# Shaping an antibody against a MoaD/ThiS family protein

The target is a MoaD/ThiS family protein from an unclassified member of the Spirochaetota.

Target sequence: MRREINITIKYYSGIARELGLEGYDSAKGVVLTVRAGTRLRTVLRRAGLRRLARYSYFRGGERISAWRVLKDRDEVSCLKPSGGG

The binder is an antibody Fv with a heavy chain (HC) and a light chain (LC), each numbered sequentially.

Starting design: VH: DVQLQESGPSLVKPSQTLSLTCSVTGDSIAGKDWSWIRKFPGNRLEYMGYVDDDGDTYYNPSLKSRISITRDTSKNQYYLDLNSVTTEDTATYYCANAPADYWGQGTLVTVSA VL: DIVLTQSPATLSVTPGNSVSLSCRASQSIGDELHWYQQKSHESPRLLIKYASSRESGIPSRFRGRGRGTRFRLSINSVETEDFGMYFCQQNLIDPFTFGGGTKLEIK

A model of the two together, with the target as the first chain:
């Protein structure tokens, strides 16, 4: 029996525009239902993101890897690295 | 159950290309990510790189342009090529899923004249 | 590259005693630190993911803790089957790196 979880991805650095997300609201992000045990990278690749090592990912103010297994109600921010951070 | 088995030569001469195969059984390699890791004499581990579900690769900079990881989903295999080897490339080579939850048995490759 | 420094390099212990192994990262890696055990003639075995989460089938005497740059693996009441090499590993920042290892040996 599979359990589903709800997660939120917030895209920054123009990533939502590059992915063609119409009506994207950065305050809300993209809410998704995925199977328990799904890794962040699986969600991101399904959204059309490629070359995942070139981005930074954050959860709860801490940097995480795209290999992280997601938990229910996770909110993950996805950014391009900048010189300041 | 997913099982990984390394295969290839156990002895390679310096300057040649080391070529290894990982055969995966119990699951398809398509849509998943697969890595190569090696252990040197003296118990030092090095993460060599991985190939992701799109066929894109990520290589340890210490290996620069010497390394190539490729796959053949029709054979359910993925491969390591390491060019221009020296005796410093003598190690036990492991295939594993990425990042490295489960590993093959490992194969010792000796680089010697 | 993120350097993981493990200490001590060798730890001699009598079975039944408890030990603690250290891993320090050259920069913060949050909790993205994982522990592997490797016995002679075996492949590495994942013990602990994300600093503190034991993998299925790992005995409760293995406990991980830490965050940021400082991590420890504790083994309460070491058993004879626990002797071997222990490695920490990070996969937050490419390239993924391993610590130099701690050899746990019988005293």
């Amino acid at each position: 029996m599979r359990r589903e979880i709800n997660i939120t991805i917030k895209y920054y650095s123009g990533i939502a525009r590059e992915l063609g997300l119409e009506g994207y609201d950065s305050a809300k992000g993209v809410v998704l239902t995925v199977r328990a045990g799904t890794r962040l990278r699986t969600v991101l690749r399904r959204a059309g993101l490629r070359r995942l090592a070139r981005y930074s990912y954050f959860r709860g103010g801490e940097r995480i890897s795209a290999w992280r297994v997601l938990k229910d109600r996770d909110e993950v921010s996805c950014l391009k690295p900048s010189g300041g951070g | 159950d997913v099982q990984l088995q390394e295969s290839g030569p156990s002895l390679v001469k310096p300057s040649q290309t080391l070529s290894l195969t990982c055969s995966v059984t119990g699951d398809s390699i398509a849509g998943k990510d697969w890595s190569w890791i090696r252990k040197f004499p003296g118990n030092r581990l090095e993460y060599m790189g991985y190939v992701d579900d799109d066929g894109d690769t990520y290589y340890n900079p210490s290996l620069k342009s010497r390394i190539s990881i490729t796959r053949d989903t029709s054979k359910n295999q993925y491969y390591l090529d390491l060019n221009s080897v020296t005796t410093e490339d003598t190690a036990t080579y492991y295939c594993a899923n990425a990042p490295a939850d489960y590993w093959g048995q490992g194969t010792l490759v000796t680089v010697s004249a | 590259d993120i350097v993981l420094t493990q200490s001590p390099a060798t730890l001699s212990v009598t079975p039944g005693n408890s030990v603690s192994l250290s891993c320090r990262a050259s920069q913060s890696i949050g909790d993205e630190l994982h522990w592997y055990q490797q016995k002679s003639h075996e492949s590495p075995r994942l013990l602990i993911k994300y600093a503190s989460s034991r993998e299925s089938g790992i005995p409760s005497r293995f406990r991980g803790r830490g965050r940021g740059t400082r991590f420890r693996l504790s083994i309460n009441s070491v058993e004879t089957e626990d002797f071997g090499m222990y490695f920490c590993q990070q996969n937050l920042i490419d390239p993924f790196t391993f610590g130099g290892g701690t050899k746990l040996e019988i005293k």

The target site spans helical residues Arg41, Thr42, Arg45, Arg46 and Ala53, and loop residues Arg39, Arg50, Arg51, Glu62 to Ser65, Trp67 and Arg68. Below, binder residues carry HC or LC, and unprefixed residues are the target's. All structures and binding effects here are computed, not measured. Each design is compared with the baseline, the best design so far.

## Around Trp67 and Ser65

What does HC Y50I do, given that HC Tyr50 packs against Trp67? Predicted affinity is about the same, so the baseline stays. Isoleucine still packs on Trp67, suggesting that this contact does not require a ring.

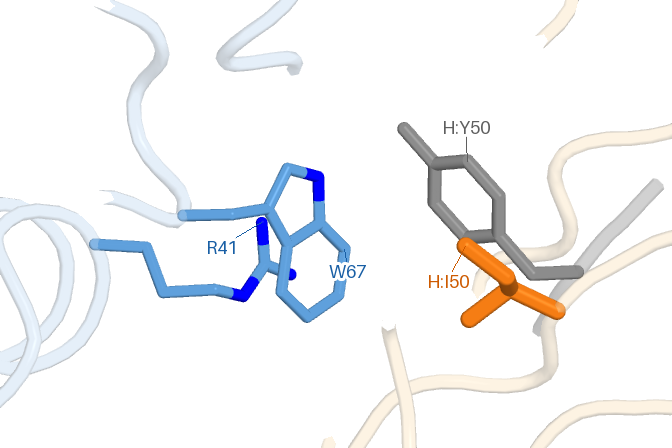
HC Y50I near Arg41 and Trp67, with the old side chain gray, the new one orange and target residues blue. Only one of the repeated predictions is pictured each time, with dashes for its possible hydrogen bonds; some don't hold up in repeat predictions, and the text doesn't count them.

LC Glu32 packs on Ile64, hydrogen-bonds to Ser65 and forms a salt bridge with Arg68, while LC Asn91 grazes Ser65 and Trp67. What follows from LC E32D with LC N91F? The modelled interaction hardly changes, and neither replacement is kept. The shorter aspartate retains the salt bridge and the bond to Ser65's backbone but leaves Ile64, while phenylalanine packs on Ser65 and Trp67. Gains and losses may cancel.

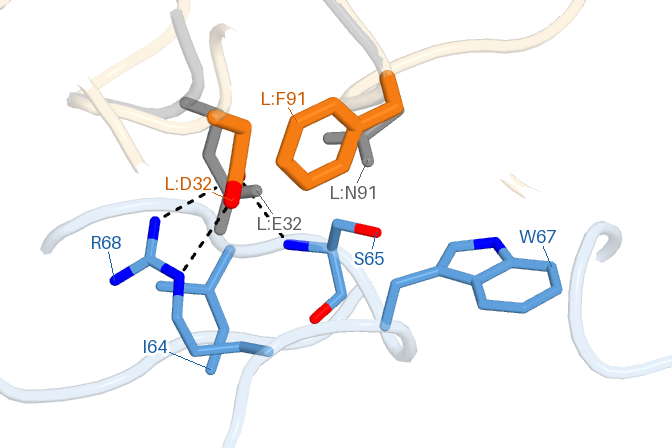
LC E32D and LC N91F beside Ile64, Ser65, Trp67 and Arg68.

HC Ala98 rests on Trp67, and HC Asp101 pairs with Arg39. How do HC A98Y and HC D101Y fare alongside LC E32T, at the contact with Ile64, Ser65 and Arg68? This is a far poorer predicted binder, with no reliable bound arrangement. Removing acids and crowding Trp67 are both plausible causes, but they cannot be separated.

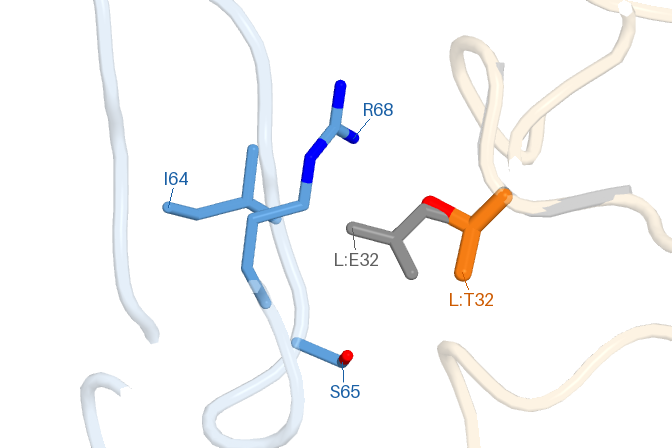
LC E32T overlaid on the earlier design's pose, with Ile64, Ser65 and Arg68.

What about HC A98I alone, at the same Trp67 contact? It is expected to hurt. Isoleucine packs on Trp67 and its backbone bonds to Arg39, but neighboring HC Pro99 loses its hold on Trp67. There is probably little room here for a larger side chain.

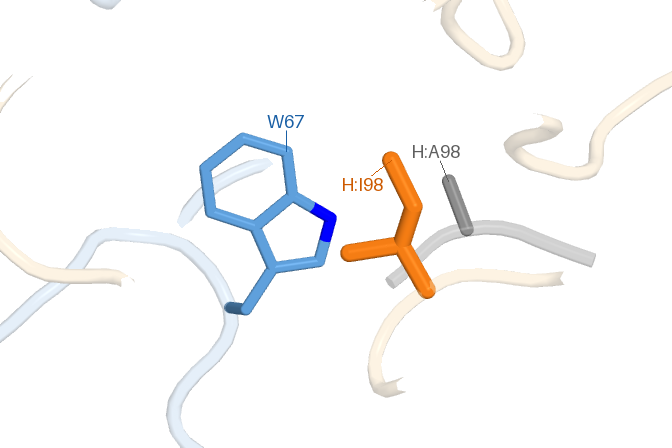
HC A98I against Trp67.

## Along the loop and helix faces

LC Gly30 lies just within reach of Glu62, and LC Leu92 packs along Arg63, Ile64 and Ser65. What happens with LC G30L and LC L92I? Predicted affinity decreases, and the baseline stands. The new leucine packs on Glu62, but isoleucine misses Ser65 and LC Glu32 slips off Ile64. Branching near the backbone may fit this stretch poorly, though either replacement could be responsible.

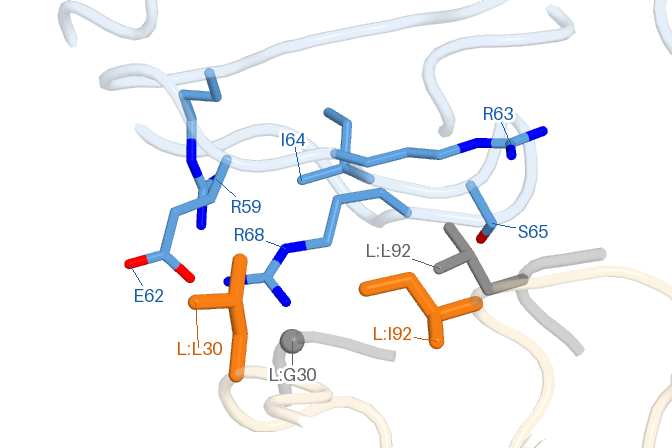
LC G30L and LC L92I near Glu62, Arg63, Ile64 and Ser65.

HC Asp33 forms salt bridges with Arg41 and Arg45 and, like HC Tyr50, packs on Trp67. What is the effect of HC D33G with HC Y50S? The design is predicted to bind more weakly. Both small residues only brush Trp67, and those salt bridges disappear, so lost packing and charge pairing are the likely costs.

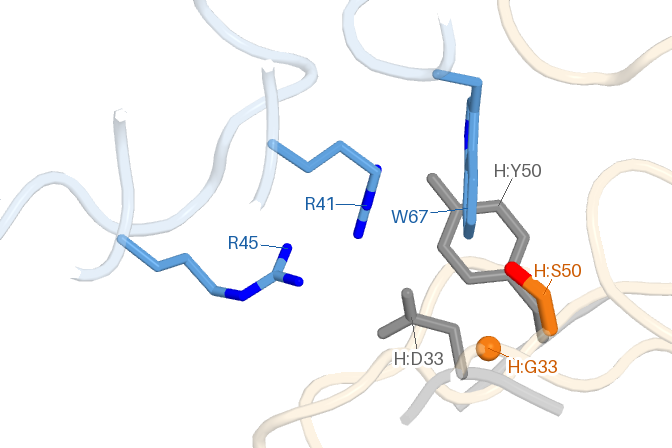
HC D33G and HC Y50S with Arg41, Arg45 and Trp67.

HC Tyr58 packs on Ala53, so how does HC Y58F compare? Predicted binding is essentially unchanged, and tyrosine stays. Phenylalanine makes no lasting contact with the target, implying that the Ala53 contact contributes little.

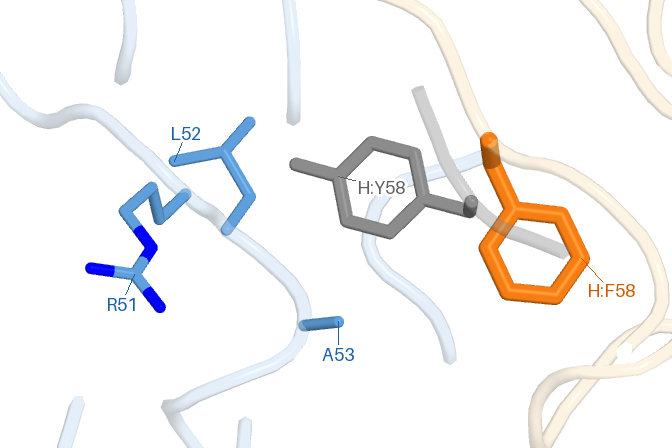
HC Y58F near Arg51, Leu52 and Ala53.

What if HC D33Y, at the contact with Arg41, Arg45 and Trp67, accompanies LC L92M, along Arg63 to Ser65? The modelled interaction is about as strong, and neither is adopted. Tyrosine packs on Arg39, Arg41 and Trp67 and hydrogen-bonds to Thr42, perhaps making up for the lost salt bridges. Methionine preserves the leucine's contacts.

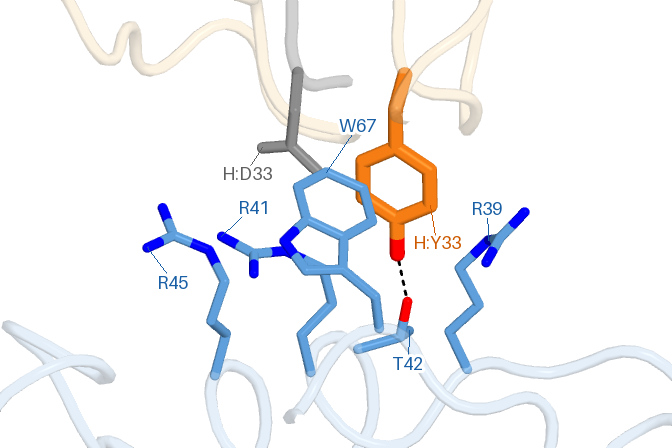
HC D33Y among Arg39, Arg41, Thr42, Arg45 and Trp67.

## Arg68 and the helix around Arg45

HC Asp53 packs and pairs with Arg45, LC Gly30 grazes Glu62, and LC Tyr50 lies against Arg68. What comes of combining HC D53Q, LC G30Y and LC Y50E? This is a better predicted binder and becomes the baseline. LC Glu50 adds a salt bridge to its packing on Arg68, and LC Tyr30 packs on Arg63. HC Gln53 makes only glancing contact, but HC Asp56 now pairs with Arg45. Charge pairing and added packing plausibly help, though no single replacement can take the credit.

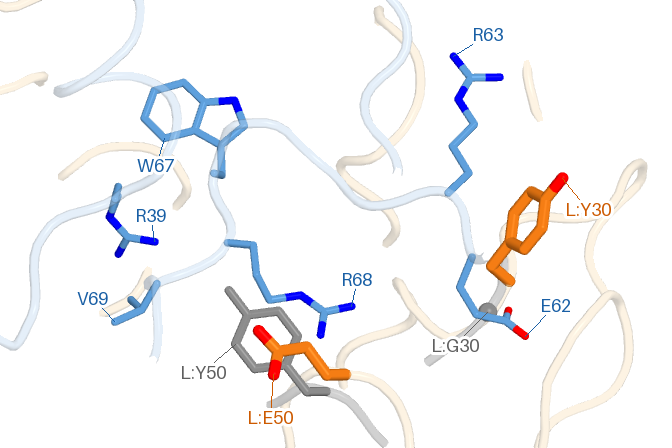
LC Y50E and LC G30Y near Glu62, Arg63, Trp67 and Arg68.

With HC Asp56 bridging to Arg45 and LC Asp94 skimming Ala53, what do HC D56E and LC D94E do? Predicted affinity increases, and both join the baseline. HC Glu56 reaches Arg50 as well as Arg45, LC Glu94 packs on Ala53, and HC Asp52 gains a salt bridge with Arg41. The extra methylene in each acid probably supplies useful reach, although their shares are unknown.

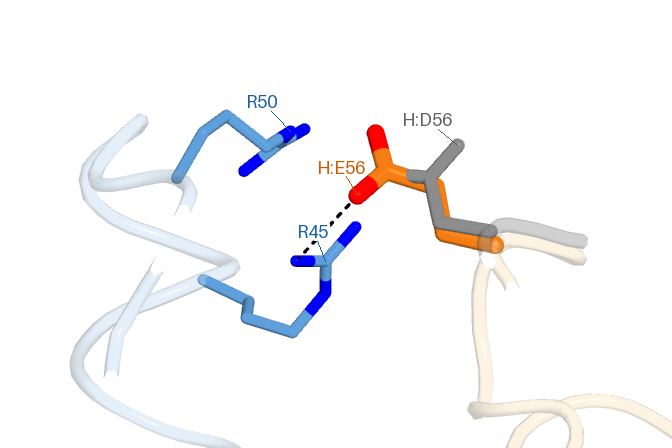
HC D56E with Arg45 and Arg50.

HC Asp54 packs on Arg45 and forms salt bridges with it and Arg50. How does HC D54W fare? The design is predicted to bind more tightly, so tryptophan enters the baseline. Its ring lies across Thr42, Arg45 and Arg46, and HC Glu56 gains a hydrogen bond to the backbone of Arg51. Arginine offers a long aliphatic stem and a flat charged group for a ring to cover. With other acids nearby, such packing seems worth more than the surrendered salt bridges.

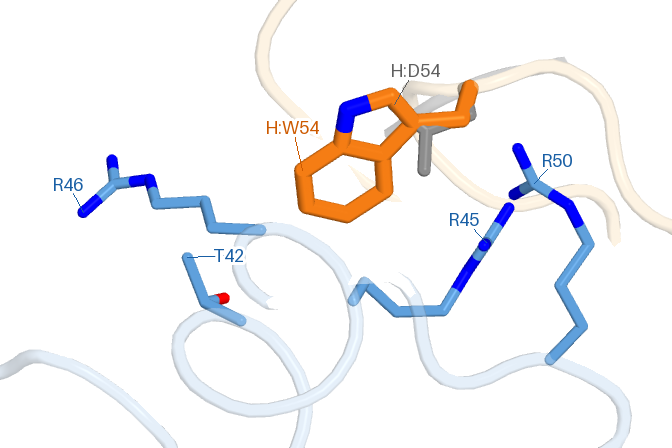
HC D54W with Thr42, Arg45, Arg46 and Arg50.

HC Gln53 only brushes Thr42, so what does HC Q53N change? The modelled interaction gets weaker, and glutamine stays. Asparagine has no persistent target contact, HC Trp54 leaves Arg46, and HC Tyr50 loses a hydrogen bond it has acquired with Arg41. Glutamine may help position its neighbors, since its own contact explains little.

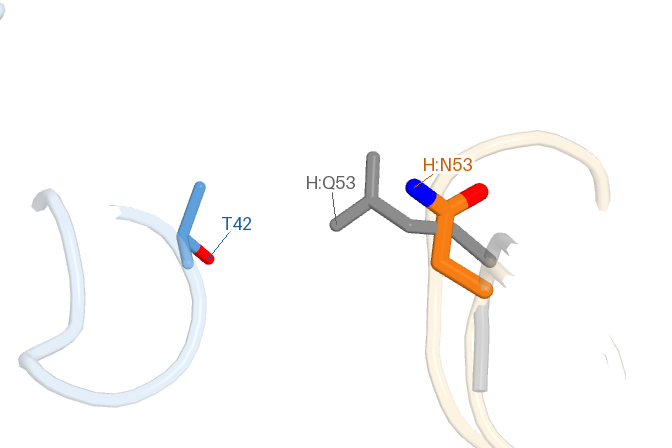
HC Q53N near Thr42.

What about HC Q53I, again beside Thr42, with LC E50Y, where glutamate packs and pairs with Arg68? Together they are expected to hurt and are dropped. Tyrosine keeps the packing without the salt bridge, isoleucine makes no stable contact, and HC Tyr50 again loses its bond to Arg41. Either the missing charge or the missing glutamine could account for this.

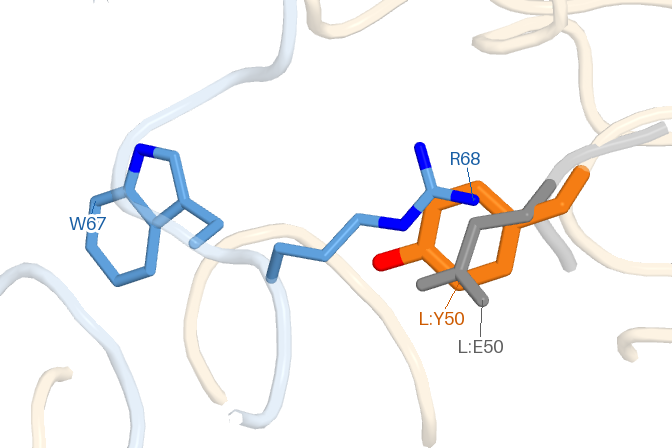
LC E50Y beside Trp67 and Arg68.

## Trp67 and the surrounding arginines

HC Ala98 and HC Pro99 pack on Trp67, which LC Phe96 now touches only lightly. What results from HC A98F, HC P99R and LC F96L? Predicted affinity decreases sharply, and no dependable complex emerges. Bulk at HC position 98 again accompanies a loss, but removing proline or bringing a positive charge toward this basic surface could also matter.

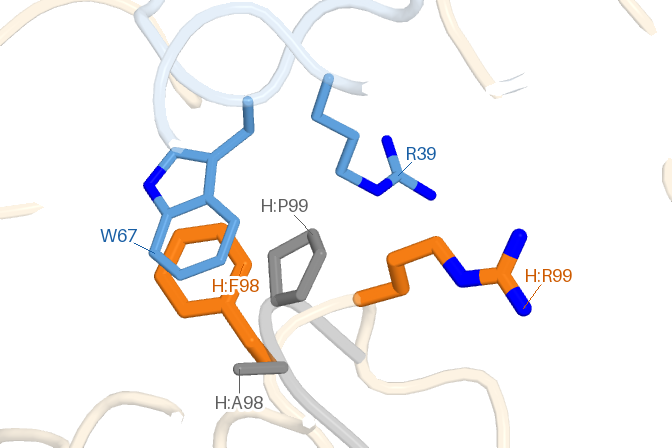
HC P99R and HC A98F with Arg39 and Trp67.

HC Asp33 pairs with Arg41 and joins HC Pro99 against Trp67, while LC Glu50 engages Arg68. How do HC D33M, HC P99Q and LC E50D perform? The design is a much poorer predicted binder. Methionine packs on Arg41 and Trp67, and glutamine still meets Trp67, but the shorter aspartate loses Arg68. Salt bridges from HC position 33 to Arg41 and from HC Asp101 to Arg39 also vanish, suggesting that packing alone cannot offset so much lost charge pairing.

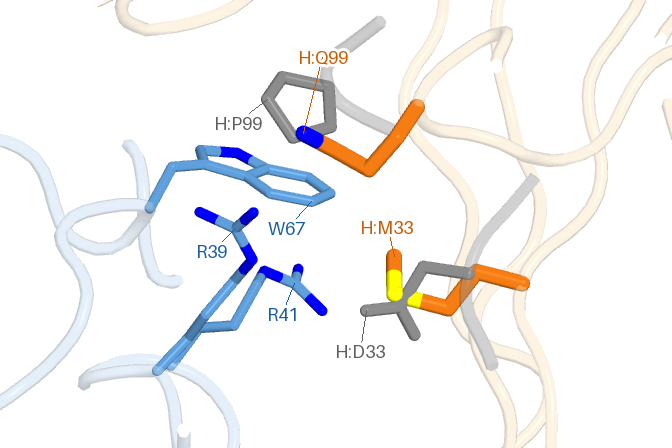
HC D33M and HC P99Q with Arg39, Arg41 and Trp67.

HC Asp33 contacts Arg41 and Trp67, HC Trp54 covers Thr42, Arg45 and Arg46, and LC Glu32 holds Ile64, Ser65 and Arg68. What is the outcome of HC D33N, HC W54Q and LC E32V? The modelled interaction gets far weaker, leaving no trustworthy structure to inspect. Stripping acids and the large ring together probably undermines both sides of the interface.

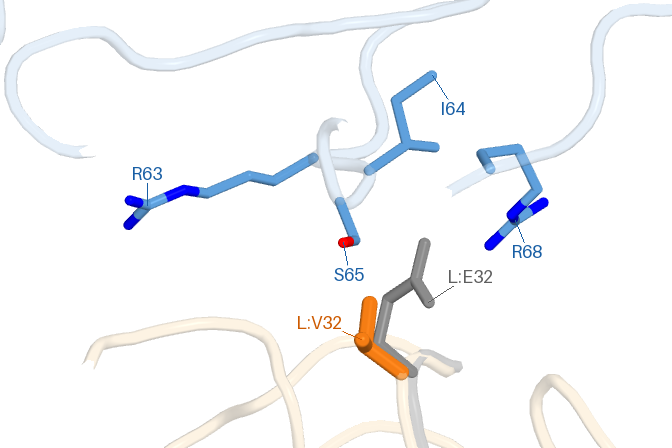
LC E32V overlaid on the earlier design's pose, with Arg63, Ile64, Ser65 and Arg68.

## What this target wants

The best design carries HC D53Q, D54W and D56E with LC G30Y, Y50E and D94E. It is a far better predicted binder than the start, with a confidently modelled interface.

Final design: VH: DVQLQESGPSLVKPSQTLSLTCSVTGDSIAGKDWSWIRKFPGNRLEYMGYVDQWGETYYNPSLKSRISITRDTSKNQYYLDLNSVTTEDTATYYCANAPADYWGQGTLVTVSA VL: DIVLTQSPATLSVTPGNSVSLSCRASQSIYDELHWYQQKSHESPRLLIKEASSRESGIPSRFRGRGRGTRFRLSINSVETEDFGMYFCQQNLIEPFTFGGGTKLEIK

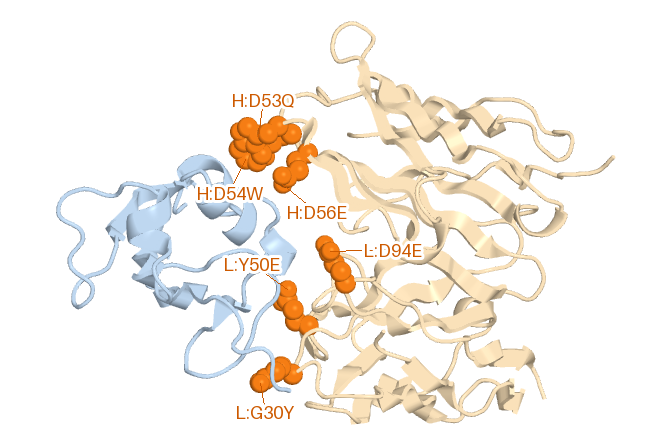
The final complex, with the target pale blue, the binder pale orange and side chains that differ from the start as orange spheres.

The predictions favor acids that reach the target's arginines: HC Asp33 and Asp52 for Arg41, HC Asp52 and Glu56 for Arg45, HC Asp101 for Arg39, and LC Asp31, Glu32 and Glu50 for Arg68. They also favor broad packing, most clearly from HC Trp54 on the helix, with HC Gln53 beside it. LC Tyr30 and Leu92 cover the stretch from Glu62 to Ser65.

Trp67 appears best served by compact HC Ala98 and Pro99, plus substantial side chains at HC positions 33 and 50. The predictions argue against enlarging HC Ala98, shrinking both HC positions 33 and 50, or shortening HC Gln53. Designs that remove the LC Glu32 acid, or trade away HC Pro99 or LC Glu50, are also disfavored, although those replacements always come with others.